Mutational analysis of a minibinder against acylneuraminate cytidylyltransferase

The target was acylneuraminate cytidylyltransferase from an Alphaproteobacteria bacterium.

Target sequence: MTSTRLPGKILKQVCGRTLLDYHVSRLLRSRTIDRLVIATTENQTDDPVQEYCTTRDIACVRGSEGDVLARFHQAVMEYPADIVVRVTSDCPVIDPHLLDQLVGYFISHREQYDYVSLPPGNFPRGLDVEVFSGEALEEAFIHGHKPHEREHVTPYIYREENRSRCGVLPSQERSGHHRWCVDEPADFELLTNILTAFQGRDDFSWRECLALFDENPDWFDINHMVHQKKT

Starting binder sequence: MEKEFIFESQEALEIFLVFLLRKGKKVVVFVFPDDEGPLGPRAPASPDYPIYYTINFGGLKLIIKKLKDGKYKATVR

This is the structural model for those sequences.
């Protein structure tokens, strides 16, 4: 967790739209979700996020900055969910089709799994989605006492002792070396190129994003080496 | 008695499975603007679905087969 994690990065604009608006608008194309809820902090620097929600008529919950798991639990208490989908807003090209596939996979394998995610080796970073039961979230809230479990929400759910009940979406995709999330200026440069190529549209697939790199192979180098050295 | 369904894509199949198996469960996506998401547990790259597999749910057995033309057949038993 960095002390410079500010809502300002998600409010940066490409083609007259915030990165948050791309993220939300793409998620709203999902055919499996019943509701989208933004769970932000009570910190006044997040007031623009609440204003965005009011403008778009999106459910918004404000809670603890430091205890993210408690804020998540509060959000579920206000907006009940049997099946919880977790995403982070640093992913302006999040893919609603992959989200729908993962939801379907979770439901069809519910007897085996409490938690499923996209496999990190198969898909670009920036498409990350987690799906788990409301019961799993409740158990994490009650029993997840470690600081990283409170800060990152889901580590209690996929802890070693529970790993046999955690699954990943099967896939032949081998695109995990791409990075489409936004944390650094180089990430924003790359995402600006991607979003500009679609002229501010949000109805494109992650495969159409990938195809841009065939036409622009130098784009891969924009954020790849800088971020590998930092991690 | 078996019933068969043909789907043009894996997306169509997954949507069908949601409708068939959801049984009124509510799916909610939560967006955390200030959180840098964990990527889940570390795992090697996942293999694709096998050519056929089964789903067992509430006494029903669904047999899923990927056809050579890219379509999907679901057989319900």
């Amino acid at each position: 967790m960095t002390s410079t994690r500010l809502p300002g990065k998600i409010l940066k604009q490409v083609c007259g739209r915030t990165l948050l608006d791309y993220h939300v608008s793409r998620l709203l194309r999902s055919r499996t979700i019943d509701r989208l809820v933004i769970a932000t902090t009570e910190n006044q620097t997040d007031d623009p996020v609440q204003e965005y929600c009011t403008t778009r008529d999106i459910a918004c919950v404000r809670g603890s900055e430091g205890d993210v798991l408690a804020r998540f639990h509060q959000a579920v208490m206000e907006y009940p969910a049997d099946i919880v989908v977790r995403v982070t807003s640093d992913c302006p090209v999040i893919d609603p089709h992959l989200l729908d596939q993962l939801v379907g996979y979770f439901i069809s394998h519910r007897e085996q799994y409490d938690y499923v995610s996209l496999p990190p080796g198969n898909f670009p970073r920036g498409l990350d989605v987690e799906v788990f039961s409301g019961e799993a979230l409740e158990e994490a809230f009650i029993h997840g006492h470690k600081p990283h479990e409170r800060e990152h929400v889901t580590p209690y759910i996929y802890r070693e002792e529970n790993r046999s009940r955690c699954g990943v979406l099967p896939s032949q995709e081998r695109s995990g070396h791409h990075r489409w999330c936004v944390d650094e200026p180089a990430d924003f440069e790359l995402l600006t190129n991607i979003l500009t190529a679609f002229q501010g549209r949000d109805d494109f697939s992650w495969r159409e994003c990938l195809a841009l790199f065939d036409e622009n192979p130098d784009w891969f180098d924009i954020n790849h080496m800088v971020h590998q050295k930092k991690t | 008695m078996e019933k068969e369904f043909i789907f043009e894509s894996q997306e169509a199949l997954e949507i069908f499975l949601v409708f068939l198996l959801r049984k009124g469960k509510k799916v909610v996506v939560f967006v955390f603007p200030d959180d840098e998401g964990p990527l889940g547990p570390r795992a090697p790259a996942s293999p694709d679905y096998p050519i056929y597999y089964t789903i067992n749910f509430g006494g029903l057995k669904l047999i899923i087969k990927k056809l050579k033309d890219g379509k999907y057949k679901a057989t319900v038993r």

All structures and effects on binding were computed predictions, not measurements.

The first variant changed binder serine 46 to aspartate. This loop serine rested against target Pro119, with its backbone hydrogen-bonded to target Asn122. The modelled interaction got weaker, and the starting design remained the reference, the best design so far and the basis for each new variant. Asp46 only grazed the target, and binder Glu36 lost its salt bridge to target Lys9. A larger, charged side chain probably fitted poorly here and disturbed the surrounding loop.

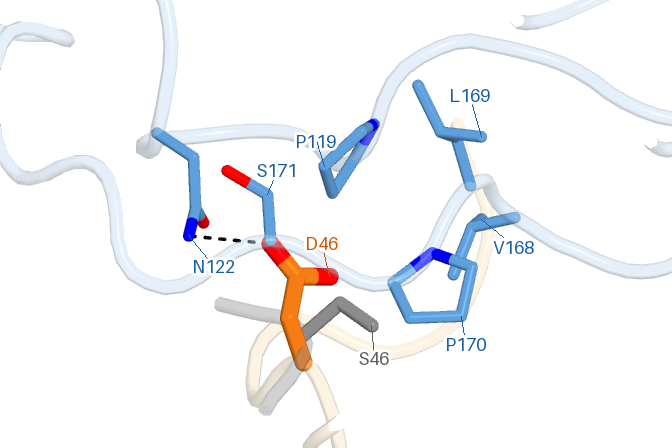
Serine 46 to aspartate near target Pro119 and Asn122, with the old side chain gray, the new one orange and target residues blue. Throughout, dashed lines are the polar contacts of just the one model drawn; the text goes by what most predictions agree on, which may be fewer bonds.

In the binder's first helix, isoleucine 15, which lay against target Arg31, was mutated to leucine. The change was predicted to be harmless but brought no clear gain and was not kept. Leu15 met the same arginine, suggesting that either hydrophobic isomer could supply this contact.

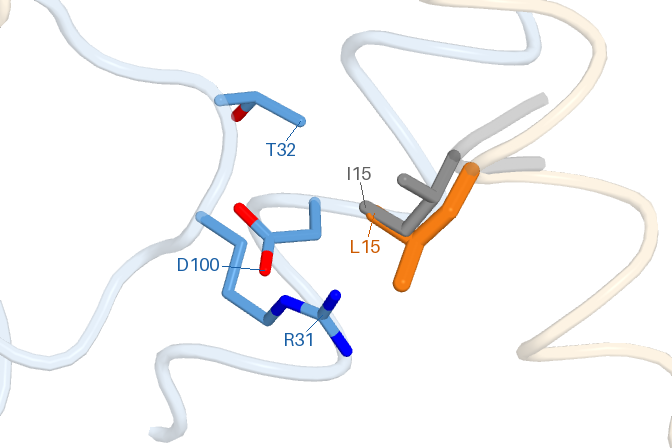
Isoleucine 15 to leucine beside target Arg31, Thr32 and Asp100.

Binder aspartate 48, a loop residue touching target Ser171 and Gln172, was changed to glutamate. This variant ranked worse than the reference and was dropped. Glu48 merely brushed target Pro170, and the backbone hydrogen bonds from binder Ser46 and Pro47 to target Asn122 and Ser171 disappeared. Since the charge was unchanged, the extra methylene group probably unseated the loop.

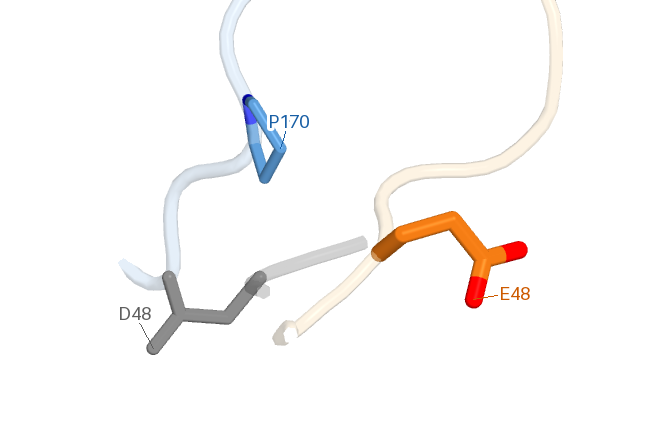
Aspartate 48 to glutamate near target Pro170, with the old binder superimposed on the new pose.

In the binder's third strand, phenylalanine 57 was mutated to glutamine. The ring had made only glancing contact with target Ile107 and Glu111. The mutation was predicted to stabilize the complex, and this variant became the reference. Gln57 lay against target Ser108, Arg110 and Glu111 and hydrogen-bonded to the backbone of the latter two. The gain likely came from its amide, which could engage backbone groups at the end of a target helix as a phenyl ring could not.

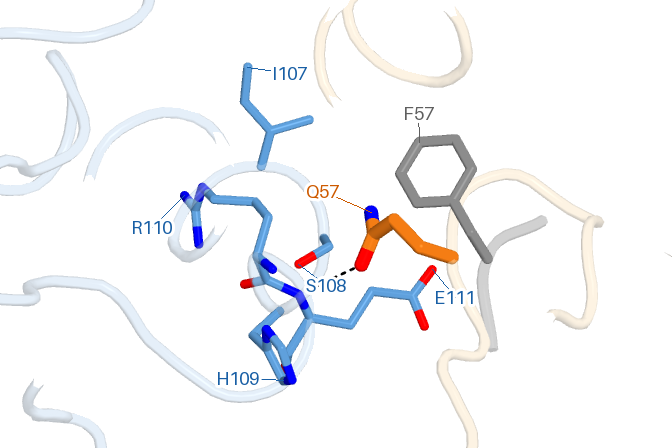
Phenylalanine 57 to glutamine beside target Ile107, Ser108, Arg110 and Glu111.

With Gln57 in place, binder serine 46 was again changed to aspartate. The serine still touched target Pro119, and its backbone now bonded to both target Asn122 and Arg174. The variant ranked far worse and was discarded. Asp46 kept none of these contacts, and binder Leu39 lost its backbone hydrogen bond to target Asp128, suggesting a disturbance that spread along the loop.

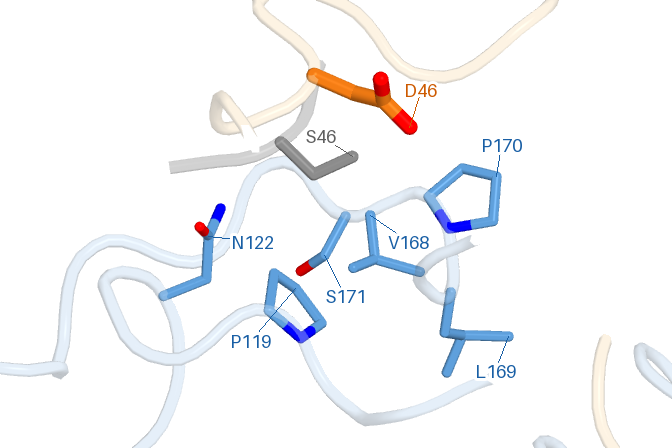
Serine 46 to aspartate among target Pro119, Asn122, Val168 and Ser171.

The next mutation, binder tyrosine 49 to valine, replaced a loop residue that leaned on target Tyr105 and Pro170. It was predicted to be harmful and was not adopted. Val49 reached only the proline, and the nearby binder loop lost its contacts with target Arg174, although Ser46 gained other hydrogen bonds. Valine was apparently too short to span both partners of the aromatic ring.

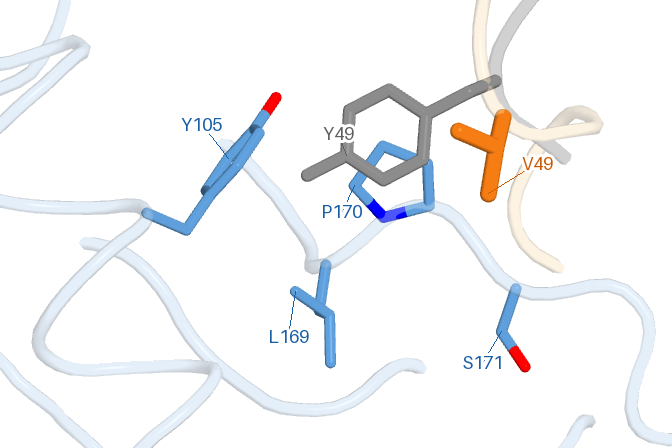
Tyrosine 49 to valine near target Tyr105 and Pro170.

Binder glutamate 36 was then mutated to aspartate. In the reference, this loop residue formed a salt bridge with target Lys229 while lying near the like charge of target Asp183. A weaker modelled interaction resulted, so glutamate stayed. Asp36 paired with target Lys9 instead but remained near Asp183, and binder Leu39 lost its hydrogen bond to target Asp128. The shorter side chain may have shifted the loop without relieving the repulsion.

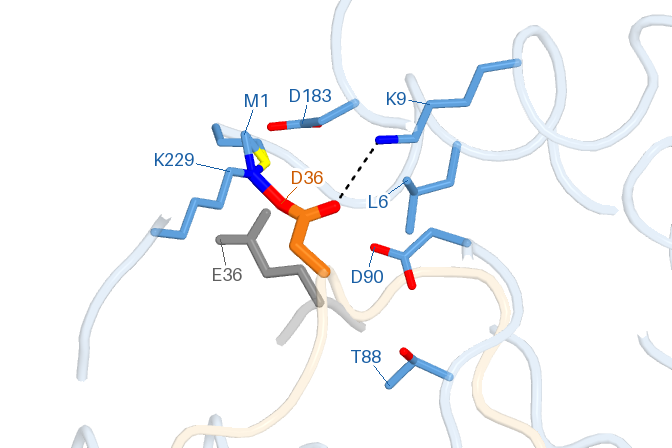
Glutamate 36 to aspartate among target Lys9, Asp183 and Lys229.

In the binder's second strand, valine 27 was changed to isoleucine. The valine contacted target Thr32, Ile33, Ile83 and Val103, and its backbone bonded to target Asp34. This variant ranked better and became the reference, now carrying Ile27 and Gln57. Ile27 kept the backbone bonds and the hydrophobic partners, though not Thr32. Elsewhere, binder Leu21 and Phe30 gained contacts with target Ile107 and Ala81, respectively, while binder Glu36 lost its bridge to target Lys229. Isoleucine probably filled the hydrophobic site more fully while retaining the beta branching that suits a strand.

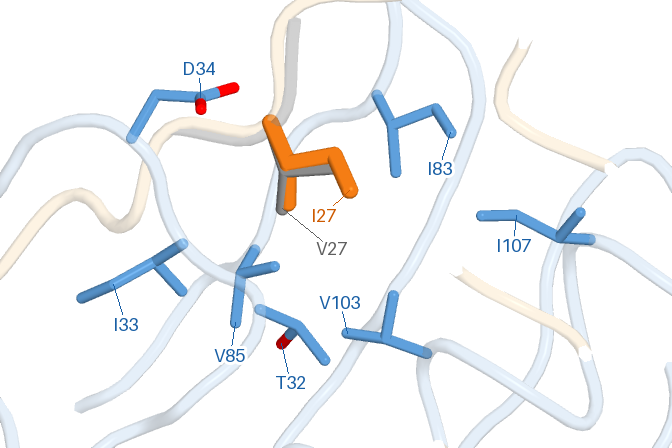
Valine 27 to isoleucine among target Ile33, Ile83 and Val103.

Binder serine 46 to aspartate was also tried on this reference, where the serine still met target Pro119, Asn122 and Arg174. The modelled interaction got much weaker, and serine was retained. Asp46 only skimmed target Pro170 and Ser171, while binder Pro38 and Leu39 lost packing contacts. Losses in all three backgrounds suggested that the position itself was poorly suited to aspartate.

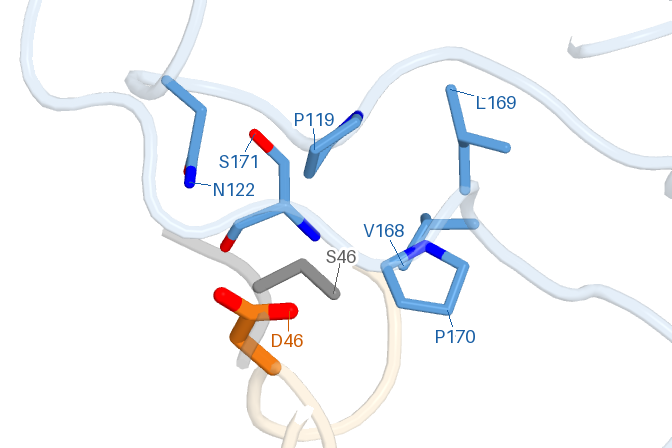
Serine 46 to aspartate near target Pro119, Asn122, Pro170 and Ser171.

Binder isoleucine 27, nestled among target Ile33, Ile83 and Val103, was next mutated to threonine. The substitution was predicted to destabilize the complex and was rejected. Thr27 had the same neighbors and backbone bonds, but placed a hydroxyl among nonpolar side chains. As valine, isoleucine and threonine are all beta-branched, the preference for isoleucine most likely reflected hydrophobic bulk.

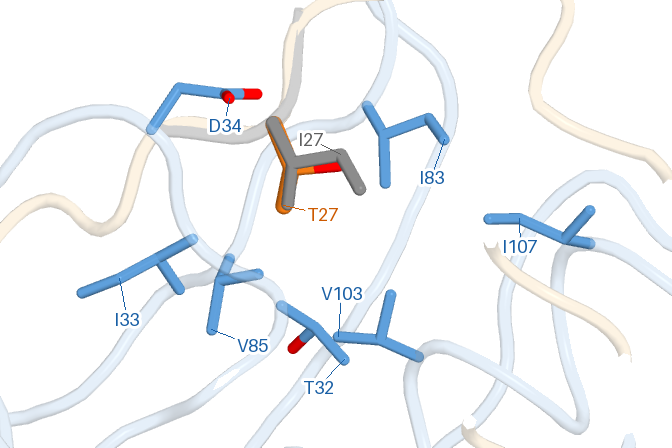
Isoleucine 27 to threonine among target Ile33, Ile83 and Val103.

Another variant revisited binder glutamate 36 to aspartate. The glutamate now paired with target Lys9, still close to target Asp183. This time the ranking hardly moved, and the reference stood. Asp36 bridged to both target Arg5 and Lys9 but lay near target Asp90 as well as Asp183. Added attraction may have offset added repulsion and the renewed loss of the binder Leu39 hydrogen bond, which would explain why the outcome depended on the background.

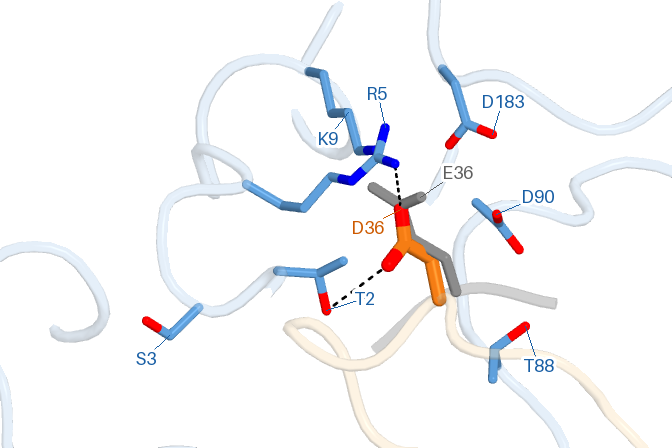
Glutamate 36 to aspartate among target Arg5, Lys9, Asp90 and Asp183.

In the first helix, binder glutamate 14 was changed to leucine. It had lain along target Gln101, Gly104 and Tyr105, hydrogen-bonding to the tyrosine's backbone. The variant ranked worse and was set aside. Leu14 preserved the packing but could not make that bond, and binder residues 46 to 48 lost contacts with target Asn122 and Ser171. Either loss could have contributed.

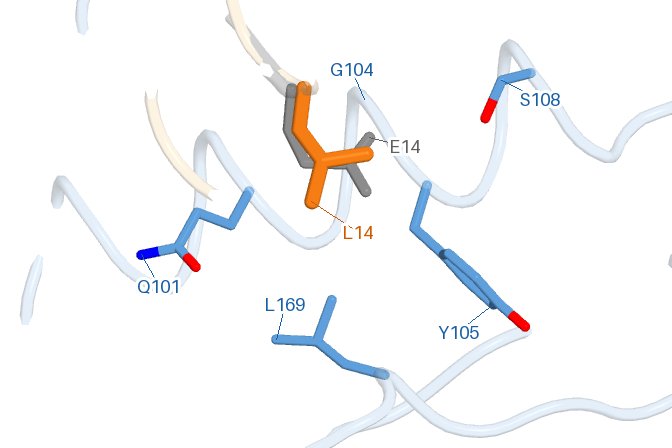
Glutamate 14 to leucine beside target Gln101, Gly104 and Tyr105.

Binder aspartate 48, still against target Ser171 and Gln172, was again mutated to glutamate. The change was predicted to be harmful, leaving the reference as it was. Glu48 made only marginal contact, and the same backbone bonds from binder Ser46 and Pro47 were lost as before. This supported the inference that the loop sat better with the shorter acid.

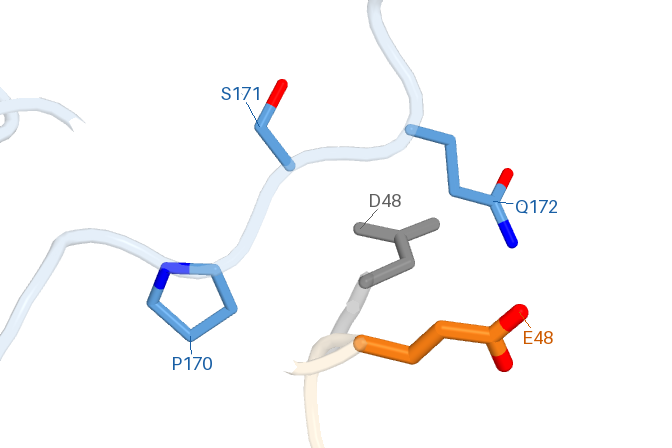
Aspartate 48 to glutamate near target Pro170, Ser171 and Gln172.

Binder valine 18 to alanine altered a helix residue in contact with target Thr32, Val103 and Ile107. The modelled interaction was about as strong as before, and valine was kept. Ala18 scarcely reached the target, and binder Ile15 and Leu21 also lost some packing. The contacts did not explain why these losses were tolerated.

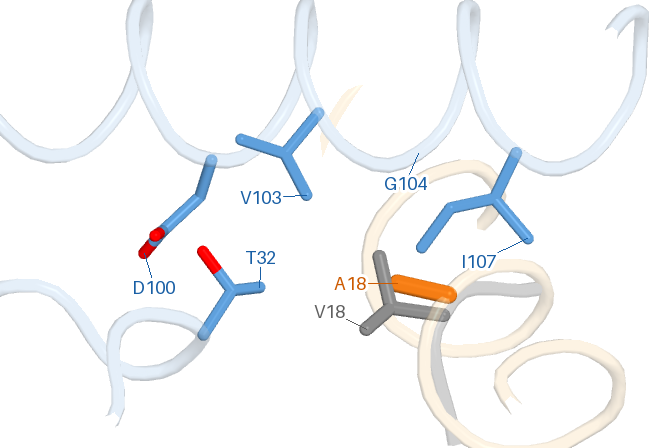
Valine 18 to alanine near target Thr32, Val103 and Ile107.

One helical turn along, binder leucine 21, which rested on target Ile107 and Ser108, was changed to alanine. This variant ranked far worse and was not carried forward. No reliable binding arrangement was predicted, so its contacts could not be assessed. The leucine may have anchored the binder helix on the target or supported the binder's own fold.

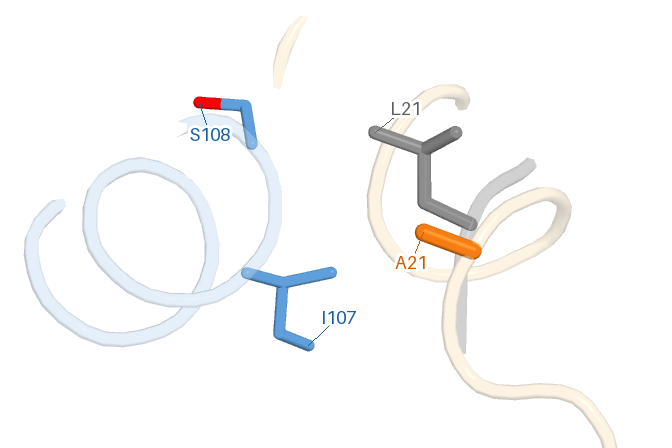
Leucine 21 to alanine beside target Ile107 and Ser108.

In the second strand, binder phenylalanine 30 was mutated to tyrosine. Its ring sat among target Val37, Phe72, Ala75, Val76, Ala81 and Val84, and its backbone paired with target Val85 and Val87. Predicted to be harmless rather than helpful, the mutation was not kept. Tyr30 occupied the same pocket and gained a hydrogen bond to the backbone of target Tyr79, but lost the bond to Val87. The gain and loss may have cancelled.

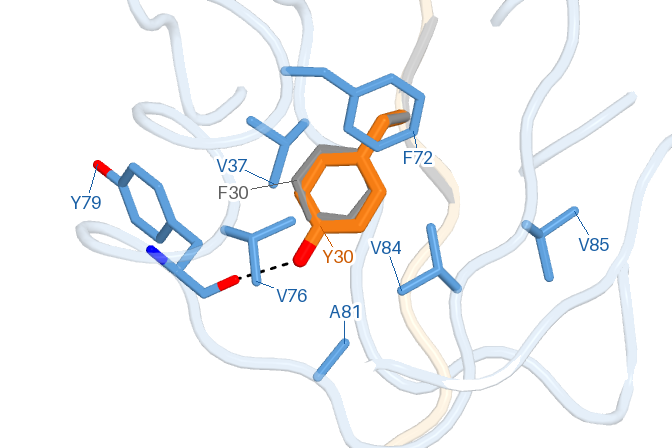
Phenylalanine 30 to tyrosine among target Phe72, Val76, Tyr79 and Val84.

Binder valine 31 was changed to glycine. Its side chain touched target His23, Leu36, Ile38, Val87 and Ser89, and its backbone paired with target Val37 and Ala39. The variant ranked about level with the reference and did not replace it. Gly31 lost the side-chain packing but kept the backbone bonds, which, with the neighboring residues, perhaps sufficed to hold the strand.

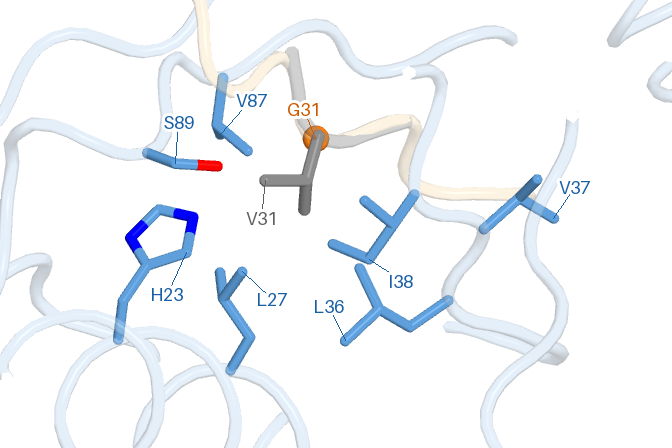
Valine 31 to glycine among target His23, Leu36, Ile38 and Val87.

The best design overall combined phenylalanine 57 to glutamine with valine 27 to isoleucine. It ranked far better than the start, and its interface was predicted with confidence.

Final binder sequence: MEKEFIFESQEALEIFLVFLLRKGKKIVVFVFPDDEGPLGPRAPASPDYPIYYTINQGGLKLIIKKLKDGKYKATVR

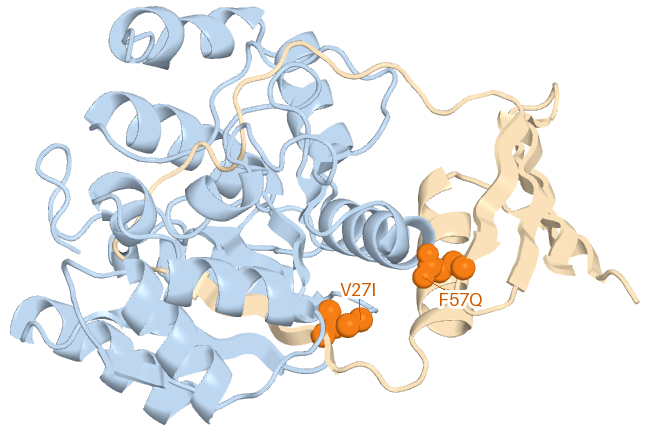
The final complex, with the target pale blue, the binder pale orange and the mutated side chains Ile27 and Gln57 as orange spheres.

The predictions favored a binder whose strand at residues 26 to 32 paired with the target backbone on both sides and presented hydrophobic side chains, with isoleucine preferred to valine or threonine at position 27. Against the target helix around Ile107, they favored binder Leu21 for packing and binder Glu14 and Gln57 for hydrogen bonds to the backbone. In the binder loop, they favored a small serine at 46, the shorter acid at 48 and an aromatic tyrosine at 49.

Binder positions 15, 18, 30 and 31 each tolerated the one substitution tried, while aspartate at 36 was at best neutral. The changes most to be avoided, according to the predictions, were aspartate at 46 and alanine at 21, followed by threonine at 27, leucine at 14, glutamate at 48 and valine at 49.